The target is a lipoprotein from Flavobacteriales, possibly a single domain of it: MRKIVLLGSVLLSSLAFAQQKSPVVGGDKDVHGCRASAGYTYSQIKNDCVKVFAQKIKLKEVSSDKSSTSMTAVIFSKDMKRAEVFIPDQSAKSIILNREGKTKMWKSGSHIKESYVLIPYKKTGYQIKKDDVVIYQ

The starting binder is an antibody Fv: VH: QVQLVQSGAEVKKPGASVKVSCKASGYTSTRDFMHWVRQAPGQGLEWMGWIAPYNGNTNYAQKVQGRVTMTADTSTSTAYMDLRSLRSDDTAVYYCARQFNFSFELVWGQGTTVTVSS VL: DIVMTQTPLSLSVTPGQPASISCKSSQSLLDSNGINSLYWYLQKPGQPPQLLIYEASTRFSGVPDRFSGSGSGTDFTLKISRVEAEDVGIYYCMQIYGSRYTFGQGTKVEIK

Predicted structure:
Amino acid sequence: MRKIVLLGSVLLSSLAFAQQKSPVVGGDKDVHGCRASAGYTYSQIKNDCVKVFAQKIKLKEVSSDKSSTSMTAVIFSKDMKRAEVFIPDQSAKSIILNREGKTKMWKSGSHIKESYVLIPYKKTGYQIKKDDVVIYQ
Amino acid sequence: QVQLVQSGAEVKKPGASVKVSCKASGYTSTRDFMHWVRQAPGQGLEWMGWIAPYNGNTNYAQKVQGRVTMTADTSTSTAYMDLRSLRSDDTAVYYCARQFNFSFELVWGQGTTVTVSS
Amino acid sequence: DIVMTQTPLSLSVTPGQPASISCKSSQSLLDSNGINSLYWYLQKPGQPPQLLIYEASTRFSGVPDRFSGSGSGTDFTLKISRVEAEDVGIYYCMQIYGSRYTFGQGTKVEIK
């Protein structure tokens, strides 16, 4: 139900976005006009196309023995009540995590099958857990 | 880990066509892009195009536009590159390279040697 | 298409000495977010290419700090402060700013 309403808002945002940002070429644009093949993706919190690797808060994938290494980013809302993470998986969308009360813990909602949790890590960093397993820090 | 396995070497005559396959195994995302890059003997890398398997959209390099068709079968996690009207200067190693969603790093296949000779 | 021109095309280096590779694009690679869509790859003998530097100046994970990238717009440089035997191969710059990606010609780096 909320996703349907959010999709409506996102479509309106896509129209505004298509006028401002990166060169728009080919069939690799998402519904918001973001050019995925060039590393752009839509940020729900920023309402804009962003590059994950250009964000202030970047986290590395924990499983380092792979032939590829992924990174993600964390974008916070101004009030810090929401955090947005970009998990390279089956989903086309970033995941919004909601803060648990006044803690420094952000969790995925019940509409997402997997449990995602963002918590502080060390002095100034973060880690992301998927189903209680650390996947990024 | 993701592995890309390409089809075997091909020998073709000028004017023929070749279809190279690239099968992904291990973890994969439906939002990935599959790139094709070729390298002629003793030459540099040449980007040929990409396909977005989740919607079938493609983008081709100008040099091969009109002669190449890239396709994908998401049920088998296999991408294909079909190059038609082959010339001797199409002789190269053809690589597939997977771009994960939100990532700039490419994961490369082992390469497929295509030889075009009369 | 955006033309990428590398110089030199070949470089023979005494071990421990620096190396510098230039890459020039036919148009600016600086996007509206202030990011240069310029990448450096190394292809070691018999291997597929591996990413060294992304967005002109940021080292990819696991890349030694003797590799550095610099430049903006149309002029970019890859530097290796002290070349080692494992650095032998062909270095490519690549742009993804345009709709069609292009590589430079490659710079072959060898040890004297």
């Amino acid at each position: 139900m909320r996703k349907i309403v959010l999709l409506g808002s996102v479509l309106l945002s896509s129209l505004a976005f298509a006028q401002q940002k990166s060169p728009v070429v080919g069939g690799d644009k998402d519904v918001h006009g973001c050019r995925a093949s060039a590393g752009y993706t839509y940020s729900q919190i920023k309402n804009d196309c962003v590059k994950v690797f250009a964000q202030k808060i970047k986290l590395k994938e924990v499983s380092s023995d792979k032939s590829s290494t992924s990174m993600t980013a964390v974008i916070f809302s101004k009030d810090m009540k929401r955090a947005e993470v970009f998990i390279p998986d089956q989903s086309a969308k970033s995941i919004i995590l909601n803060r648990e009360g006044k803690t420094k813990m952000w969790k995925s909602g019940s509409h997402i099958k997997e449990s995602y949790v963002l918590i502080p890590y060390k002095k100034t960093g973060y880690q992301i857990k998927k189903d209680d397993v650390v996947i990024y820090q | 880990q993701v592995q890309l396995v390409q089809s075997g070497a091909e020998v073709k005559k000028p004017g023929a066509s070749v279809k190279v396959s690239c099968k992904a195994s291990g973890y994969t995302s439906t939002r990935d892009f599959m790139h094709w890059v070729r390298q002629a003997p003793g030459q540099g890398l040449e980007w040929m195009g990409w396909i977005a398997p989740y919607n079938g959209n493609t983008n081709y390099a100008q040099k091969v536009q009109g002669r190449v068709t890239m396709t994908a079968d998401t049920s088998t996690s296999t991408a294909y590159m079909d190059l038609r009207s082959l010339r001797s200067d199409d002789t190269a190693v053809y690589y597939c390279a997977r771009q994960f969603n939100f990532s700039f790093e490419l994961v490369w296949g082992q390469g497929t040697t295509v030889t075009v000779s009369s | 298409d955006i033309v990428m021109t590398q110089t030199p095309l070949s470089l023979s280096v005494t071990p421990g000495q620096p190396a510098s590779i230039s890459c020039k694009s036919s148009q600016s690679l600086l996007d509206s977010n202030g990011i240069n869509s310029l990448y450096w790859y190394l292809q070691k003998p018999g291997q597929p290419p591996q990413l060294l530097i992304y967005e002109a100046s940021t080292r990819f994970s696991g890349v030694p700090d003797r590799f550095s990238g610099s430049g903006s717009g149309t002029d970019f440089t890859l530097k290796i402060s002290r070349v080692e035997a494992e650095d032998v191969g062909i270095y490519y710059c690549m742009q993804i700013y345009g709709s069609r990606y292009t590589f430079g010609q490659g710079t072959k780096v060898e040890i004297k």

The site consists mostly of target loops, notably R35 to Y40, D65 to T69 and F86 to A92. It also includes T41 in a strand, and K51 just before the helical residues V52, F53 and A54. Binder residues carry the prefix H: or L: for the heavy or light chain, and target residues have none. Numbering is sequential along each chain.

All structures and binding effects here are model predictions, so experiments might show something different.

## Step 1: H:F104W

In CDR-H3, H:F104 rests against G39, K51 and F53. Replacing it with tryptophan is predicted to impair binding, and the starting design is kept. The variant cannot be placed reliably on the target, so its contacts are unknown. The larger indole may not fit the space available.

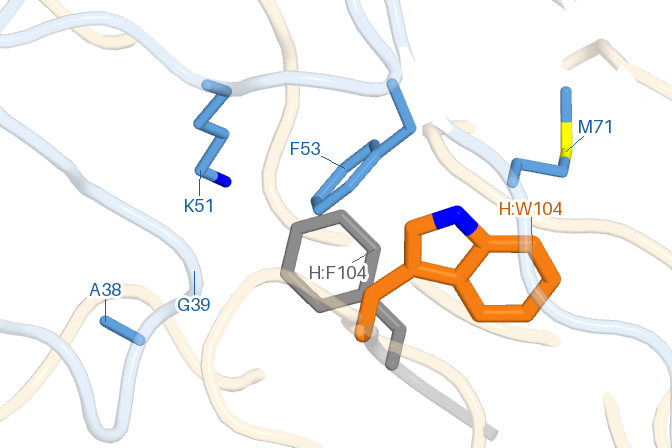
H:F104W near A38, G39, K51, F53 and M71, with the old side chain gray, the new one orange and target residues blue. Each close-up shows one of several predicted models, with close polar atoms joined by dashes; the text follows the consensus of the predictions, so the two can differ.

## Step 2: H:Y27I

Isoleucine replaces H:Y27 of CDR-H1, which hydrogen bonds to the backbone of P88. Predicted affinity is about the same, and tyrosine stays. H:I27 loses the bond and only grazes E61, while H:N101 comes against P88. Either the bond contributes little or the new contact offsets its loss.

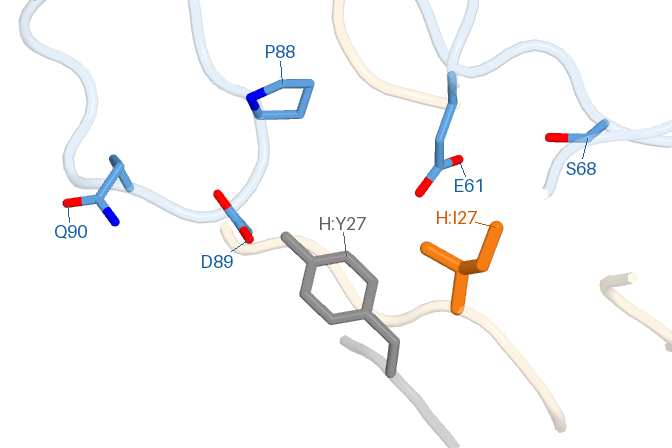
H:Y27I with target residues E61, S68, P88, D89 and Q90.

## Step 3: L:Y101S

L:Y101 in CDR-L3 lies against S37 and hydrogen bonds to both its backbone and its side chain. With serine here, the Fv is a poorer predicted binder, and the replacement is dropped. No dependable bound arrangement emerges, but serine is plausibly too short to reach S37 as tyrosine does.

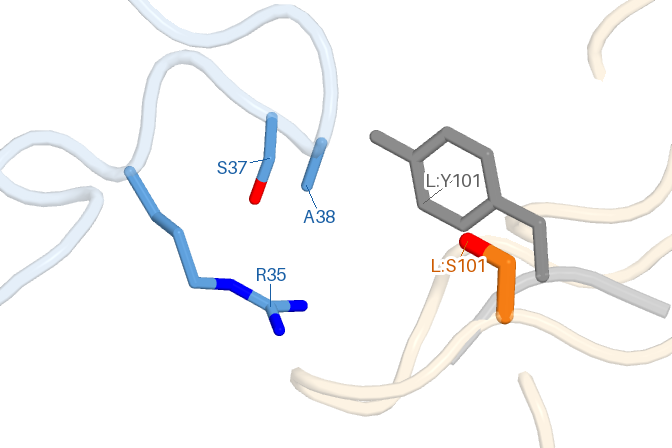
L:Y101S beside target residues R35, S37 and A38.

## Step 4: L:S32D

Aspartate replaces L:S32, a CDR-L1 residue in faint contact with K21 and S22. The change is disfavored by the calculation, so serine remains. The modelled complex is too uncertain to explain why. Placing an acid near a lysine does not guarantee a useful salt bridge.

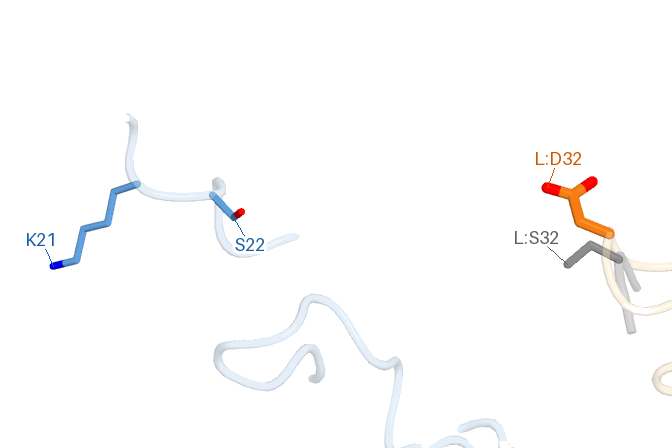
L:S32D near target residues K21 and S22.

## Step 5: L:I96N

L:I96 in CDR-L3 touches A38 and hydrogen bonds through its backbone to R35. With asparagine in its place, predicted affinity rises sharply, and this becomes the best design so far.

L:N96 keeps both interactions, and the differences lie elsewhere. L:N33 gains a hydrogen bond to the C49 backbone and L:Y39 gains one to K51, while L:D31 loses its salt bridge to K51 and L:I35 loses contact with A54. A smaller, polar residue may let the light chain settle more favorably around K51.

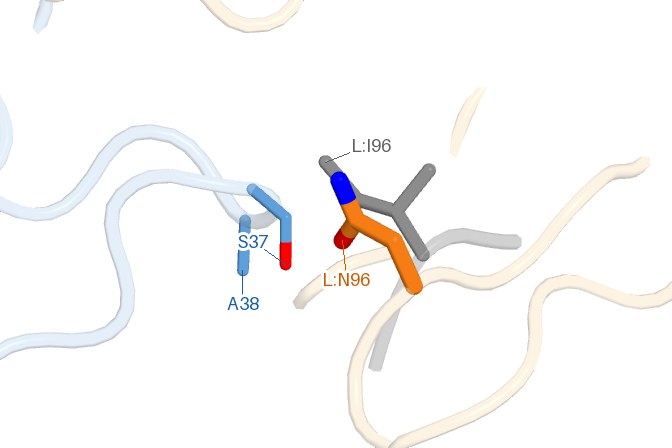
L:I96N beside target residues S37 and A38.

## Step 6: H:F102Y

H:F102 in CDR-H3 occupies a largely hydrophobic patch formed by T41, V52, F86, I87, P88 and A92. Tyrosine leaves predicted affinity essentially unchanged and is not adopted. Its ring keeps all these neighbors except A92, suggesting that the patch accommodates the hydroxyl without benefiting from it.

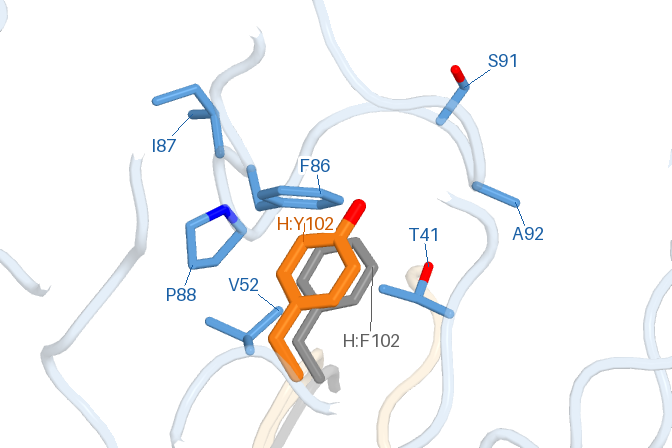
H:F102Y among target residues T41, V52, F86, I87, P88, S91 and A92.

## Step 7: H:F102I

Isoleucine now replaces the same phenylalanine in that patch. Predicted affinity falls, and phenylalanine is retained. Of the former neighbors, H:I102 reaches only P88, although L:I35 regains A54 elsewhere. Hydrophobicity alone seems insufficient: a short side chain branched at its beta carbon probably cannot span the patch.

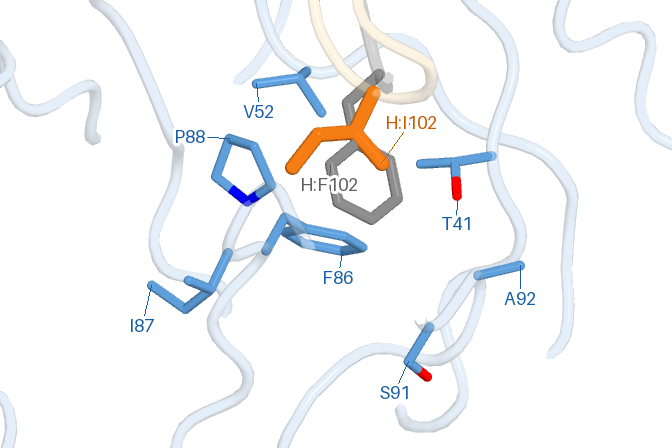
H:F102I among target residues T41, V52, F86, I87, P88, S91 and A92.

## Step 8: L:I35L

L:I35 in CDR-L1, which leans against K51, is replaced by its isomer leucine. The variant is a better predicted binder and is carried forward. L:L35 keeps K51 and also reaches A54. Moving the branch one carbon outward probably gives a closer fit to this surface with no added bulk.

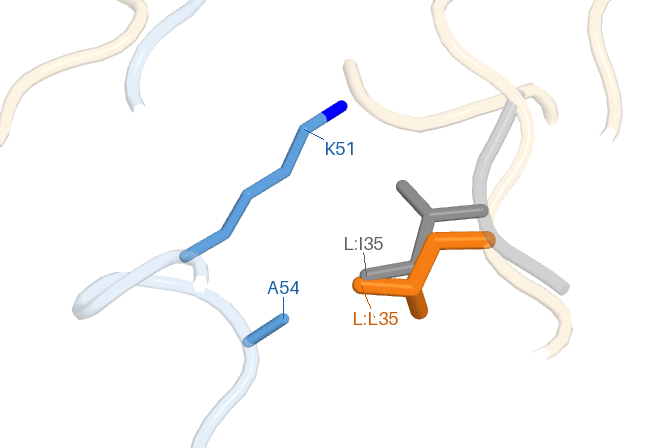
L:I35L beside target residues K51 and A54.

## Step 9: H:N101Q

Glutamine replaces H:N101 of CDR-H3, which only skims P88, D89 and S91. This is predicted to improve binding, and it joins L:I96N and L:I35L in the best design so far. H:Q101 hydrogen bonds to the backbone of D89. The extra methylene likely brings the same amide chemistry within reach of the loop.

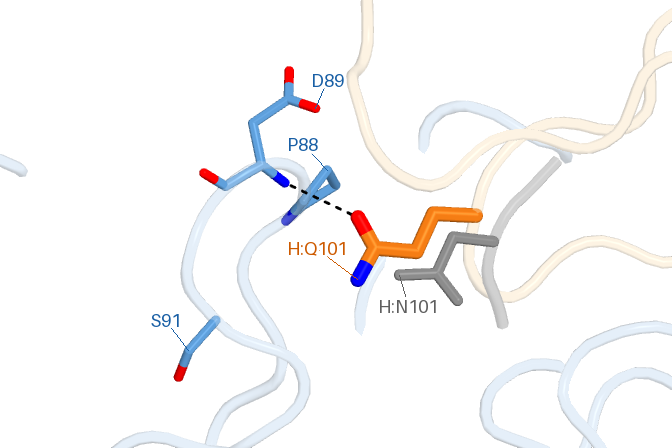
H:N101Q near target residues P88, D89 and S91.

## Step 10: H:T30P

H:T30 in CDR-H1 makes marginal contact with D89. Proline here is neither favored nor disfavored by the calculation, and threonine stays. H:P30 sits against P88, D89 and Q90. Elsewhere, H:Q1 forms a backbone-to-backbone hydrogen bond with D65, H:Y27 meets K66 and H:F100 meets S67, while H:R31 parts from S91. The contacts do not explain why this broader engagement brings no gain.

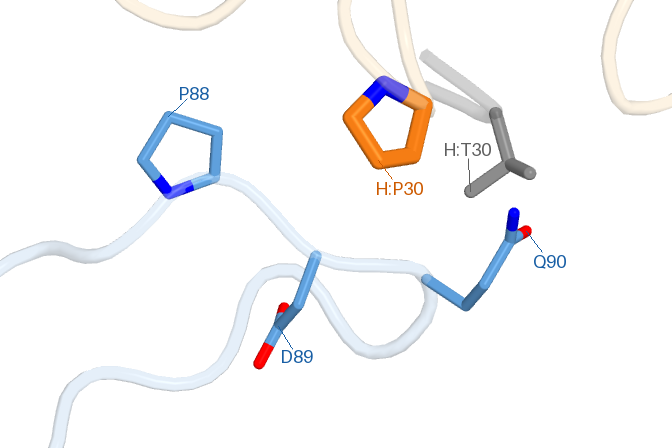
H:T30P beside target residues P88, D89 and Q90.

## Step 11: H:F100K

Lysine replaces H:F100, a CDR-H3 residue that just brushes T69. Predicted affinity hardly moves, and the replacement is set aside. H:K100 hydrogen bonds to S70, but the cost of restraining and partly desolvating a flexible, charged side chain may cancel the benefit.

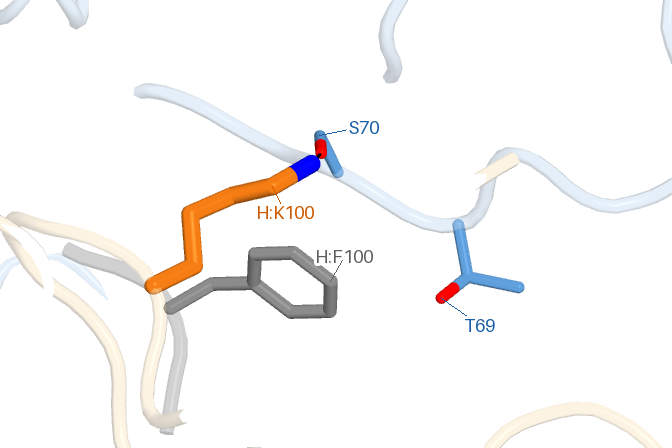
H:F100K near target residues T69 and S70.

## Step 12: L:N33V

In the best design so far, L:N33 of CDR-L1 has only glancing contact with D48 and C49. Valine gives a comparable predicted binder and is not kept. L:V33 merely grazes D48, consistent with a peripheral position that contributes little.

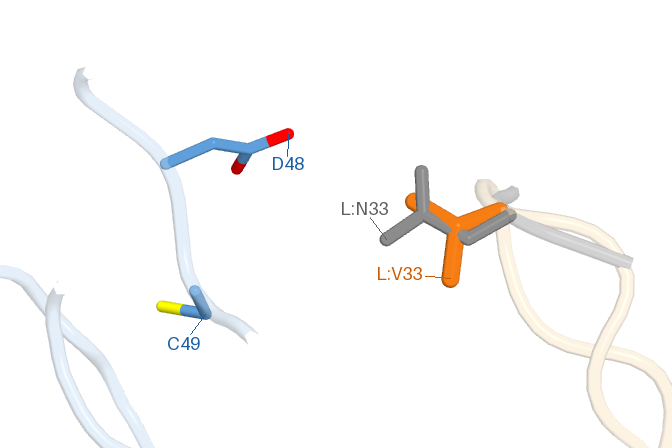
L:N33V near target residues D48 and C49.

## Step 13: L:N33Y

The same asparagine, at the fringe of D48 and C49, is replaced by tyrosine. Predicted affinity again holds steady, and asparagine remains. L:Y33 lies against D48 and hydrogen bonds to it, while H:Q1 gains a backbone bond with D65 and H:T30 meets P88. A hydrogen bond at the rim may simply substitute for one to water.

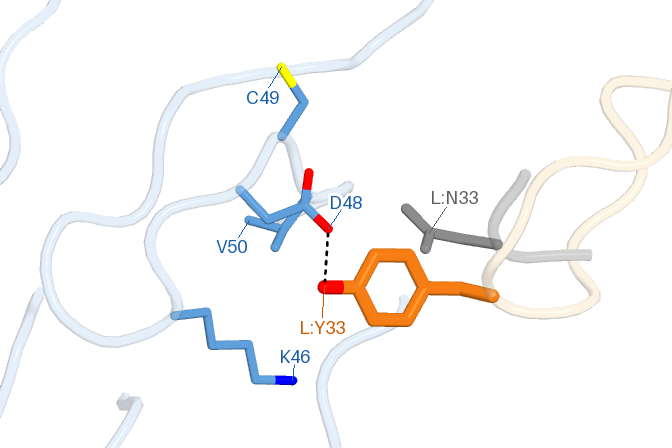
L:N33Y with target residues K46, D48, C49 and V50.

## Step 14: L:N96Y

Tyrosine replaces L:N96, whose only steady contact at this stage is A38. Predicted affinity decreases, so asparagine is retained. L:Y96 still touches A38 and makes a backbone hydrogen bond to R35, but H:Q99 no longer fits closely against S37. Together with step 5, this suggests that bulkier, less polar residues here disturb neighboring interactions.

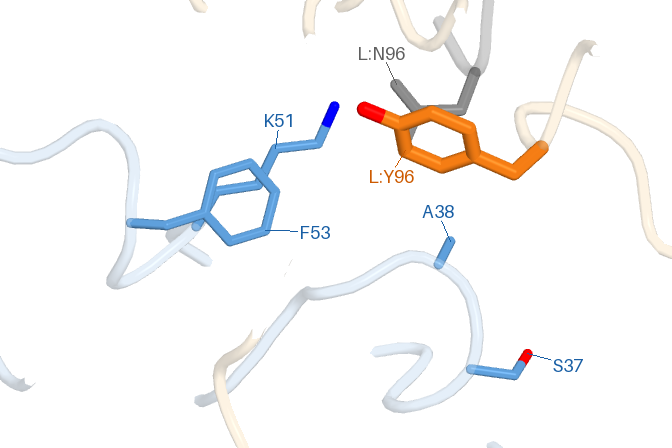
L:N96Y with target residues S37, A38, K51 and F53.

## Step 15: H:F102L

H:F102, now in contact with T41, V52, F86 and P88, is replaced by leucine. Predicted binding is little affected, and phenylalanine stays. H:L102 preserves all these contacts. In addition, H:Y27 meets K66, H:F100 meets S67 and H:S103 hydrogen bonds to T69. Leucine covers the patch where isoleucine did not, so reach and shape appear to matter more than aromaticity.

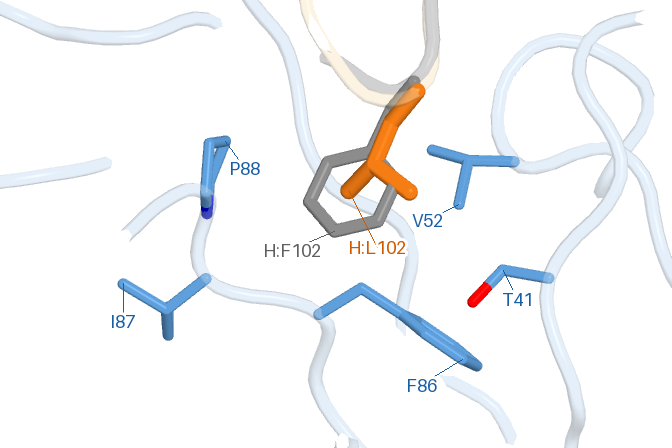
H:F102L among target residues T41, V52, F86, I87 and P88.

## Step 16: L:Y101N

Asparagine replaces L:Y101, which by now retains only its hydrogen bond to the S37 backbone. Predicted affinity is about level, and tyrosine is kept. L:N101 makes no lasting contact with the target, so short reach alone cannot account for the serine result in step 3. Tyrosine may matter less in this background, or asparagine may support the loop better than serine.

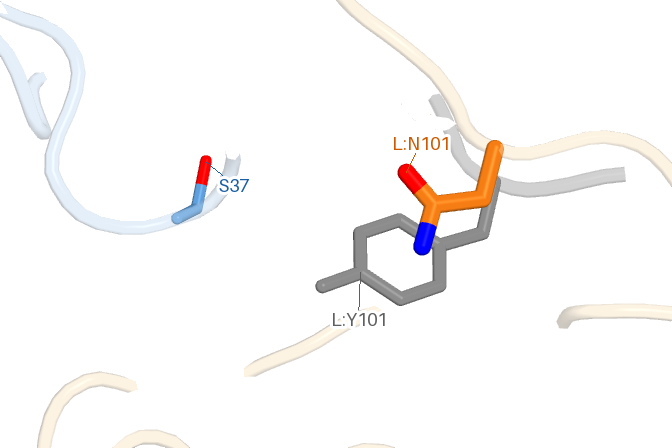
L:Y101N beside target residue S37.

## The resulting design and the target's preferences

The best design overall combines L:I96N, L:I35L and H:N101Q. It is a far better predicted binder than the start, and its interface is modelled with confidence.

Its sequence is: VH: QVQLVQSGAEVKKPGASVKVSCKASGYTSTRDFMHWVRQAPGQGLEWMGWIAPYNGNTNYAQKVQGRVTMTADTSTSTAYMDLRSLRSDDTAVYYCARQFQFSFELVWGQGTTVTVSS VL: DIVMTQTPLSLSVTPGQPASISCKSSQSLLDSNGLNSLYWYLQKPGQPPQLLIYEASTRFSGVPDRFSGSGSGTDFTLKISRVEAEDVGIYYCMQNYGSRYTFGQGTKVEIK

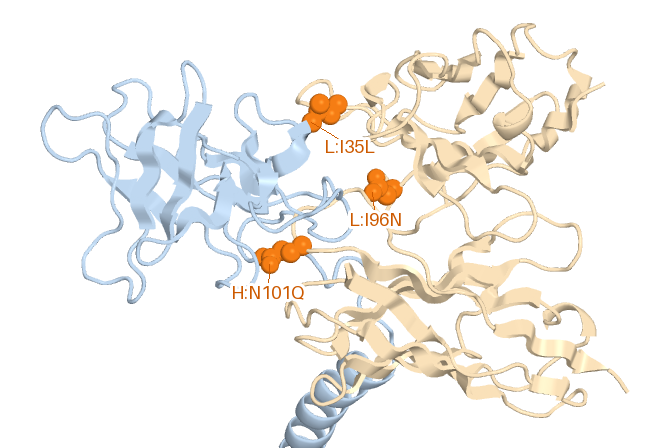
The whole final complex, with the target pale blue, the binder pale orange and side chains that differ from the start as orange spheres.

In the heavy chain, the predictions favor a hydrophobic side chain at H:102 that spans T41, V52, F86 and P88. Phenylalanine, tyrosine and leucine all serve. They also favor glutamine at H:101, reaching the D89 backbone, and phenylalanine over tryptophan at H:104, against F53.

In the light chain, they favor a small, polar asparagine at L:96 beside A38, the source of the largest predicted gain, and leucine at L:35 against K51 and A54. In the final model, K51 also takes a hydrogen bond from L:S37 and a salt bridge from L:E55. The loop from R35 to S37 is held by H:F33, H:W50, H:Q99 and the backbones of L:Y97 and L:G98. These supporting positions are not varied, so their individual importance is untested.

The predictions argue against isoleucine at H:102, tryptophan at H:104, isoleucine or tyrosine at L:96, aspartate at L:32 and, at least in the starting background, serine at L:101. Extra contacts from H:30, H:100 or L:33 bring no clear predicted benefit. The favored replacements are modest adjustments of length, branching and polarity in residues already at the interface.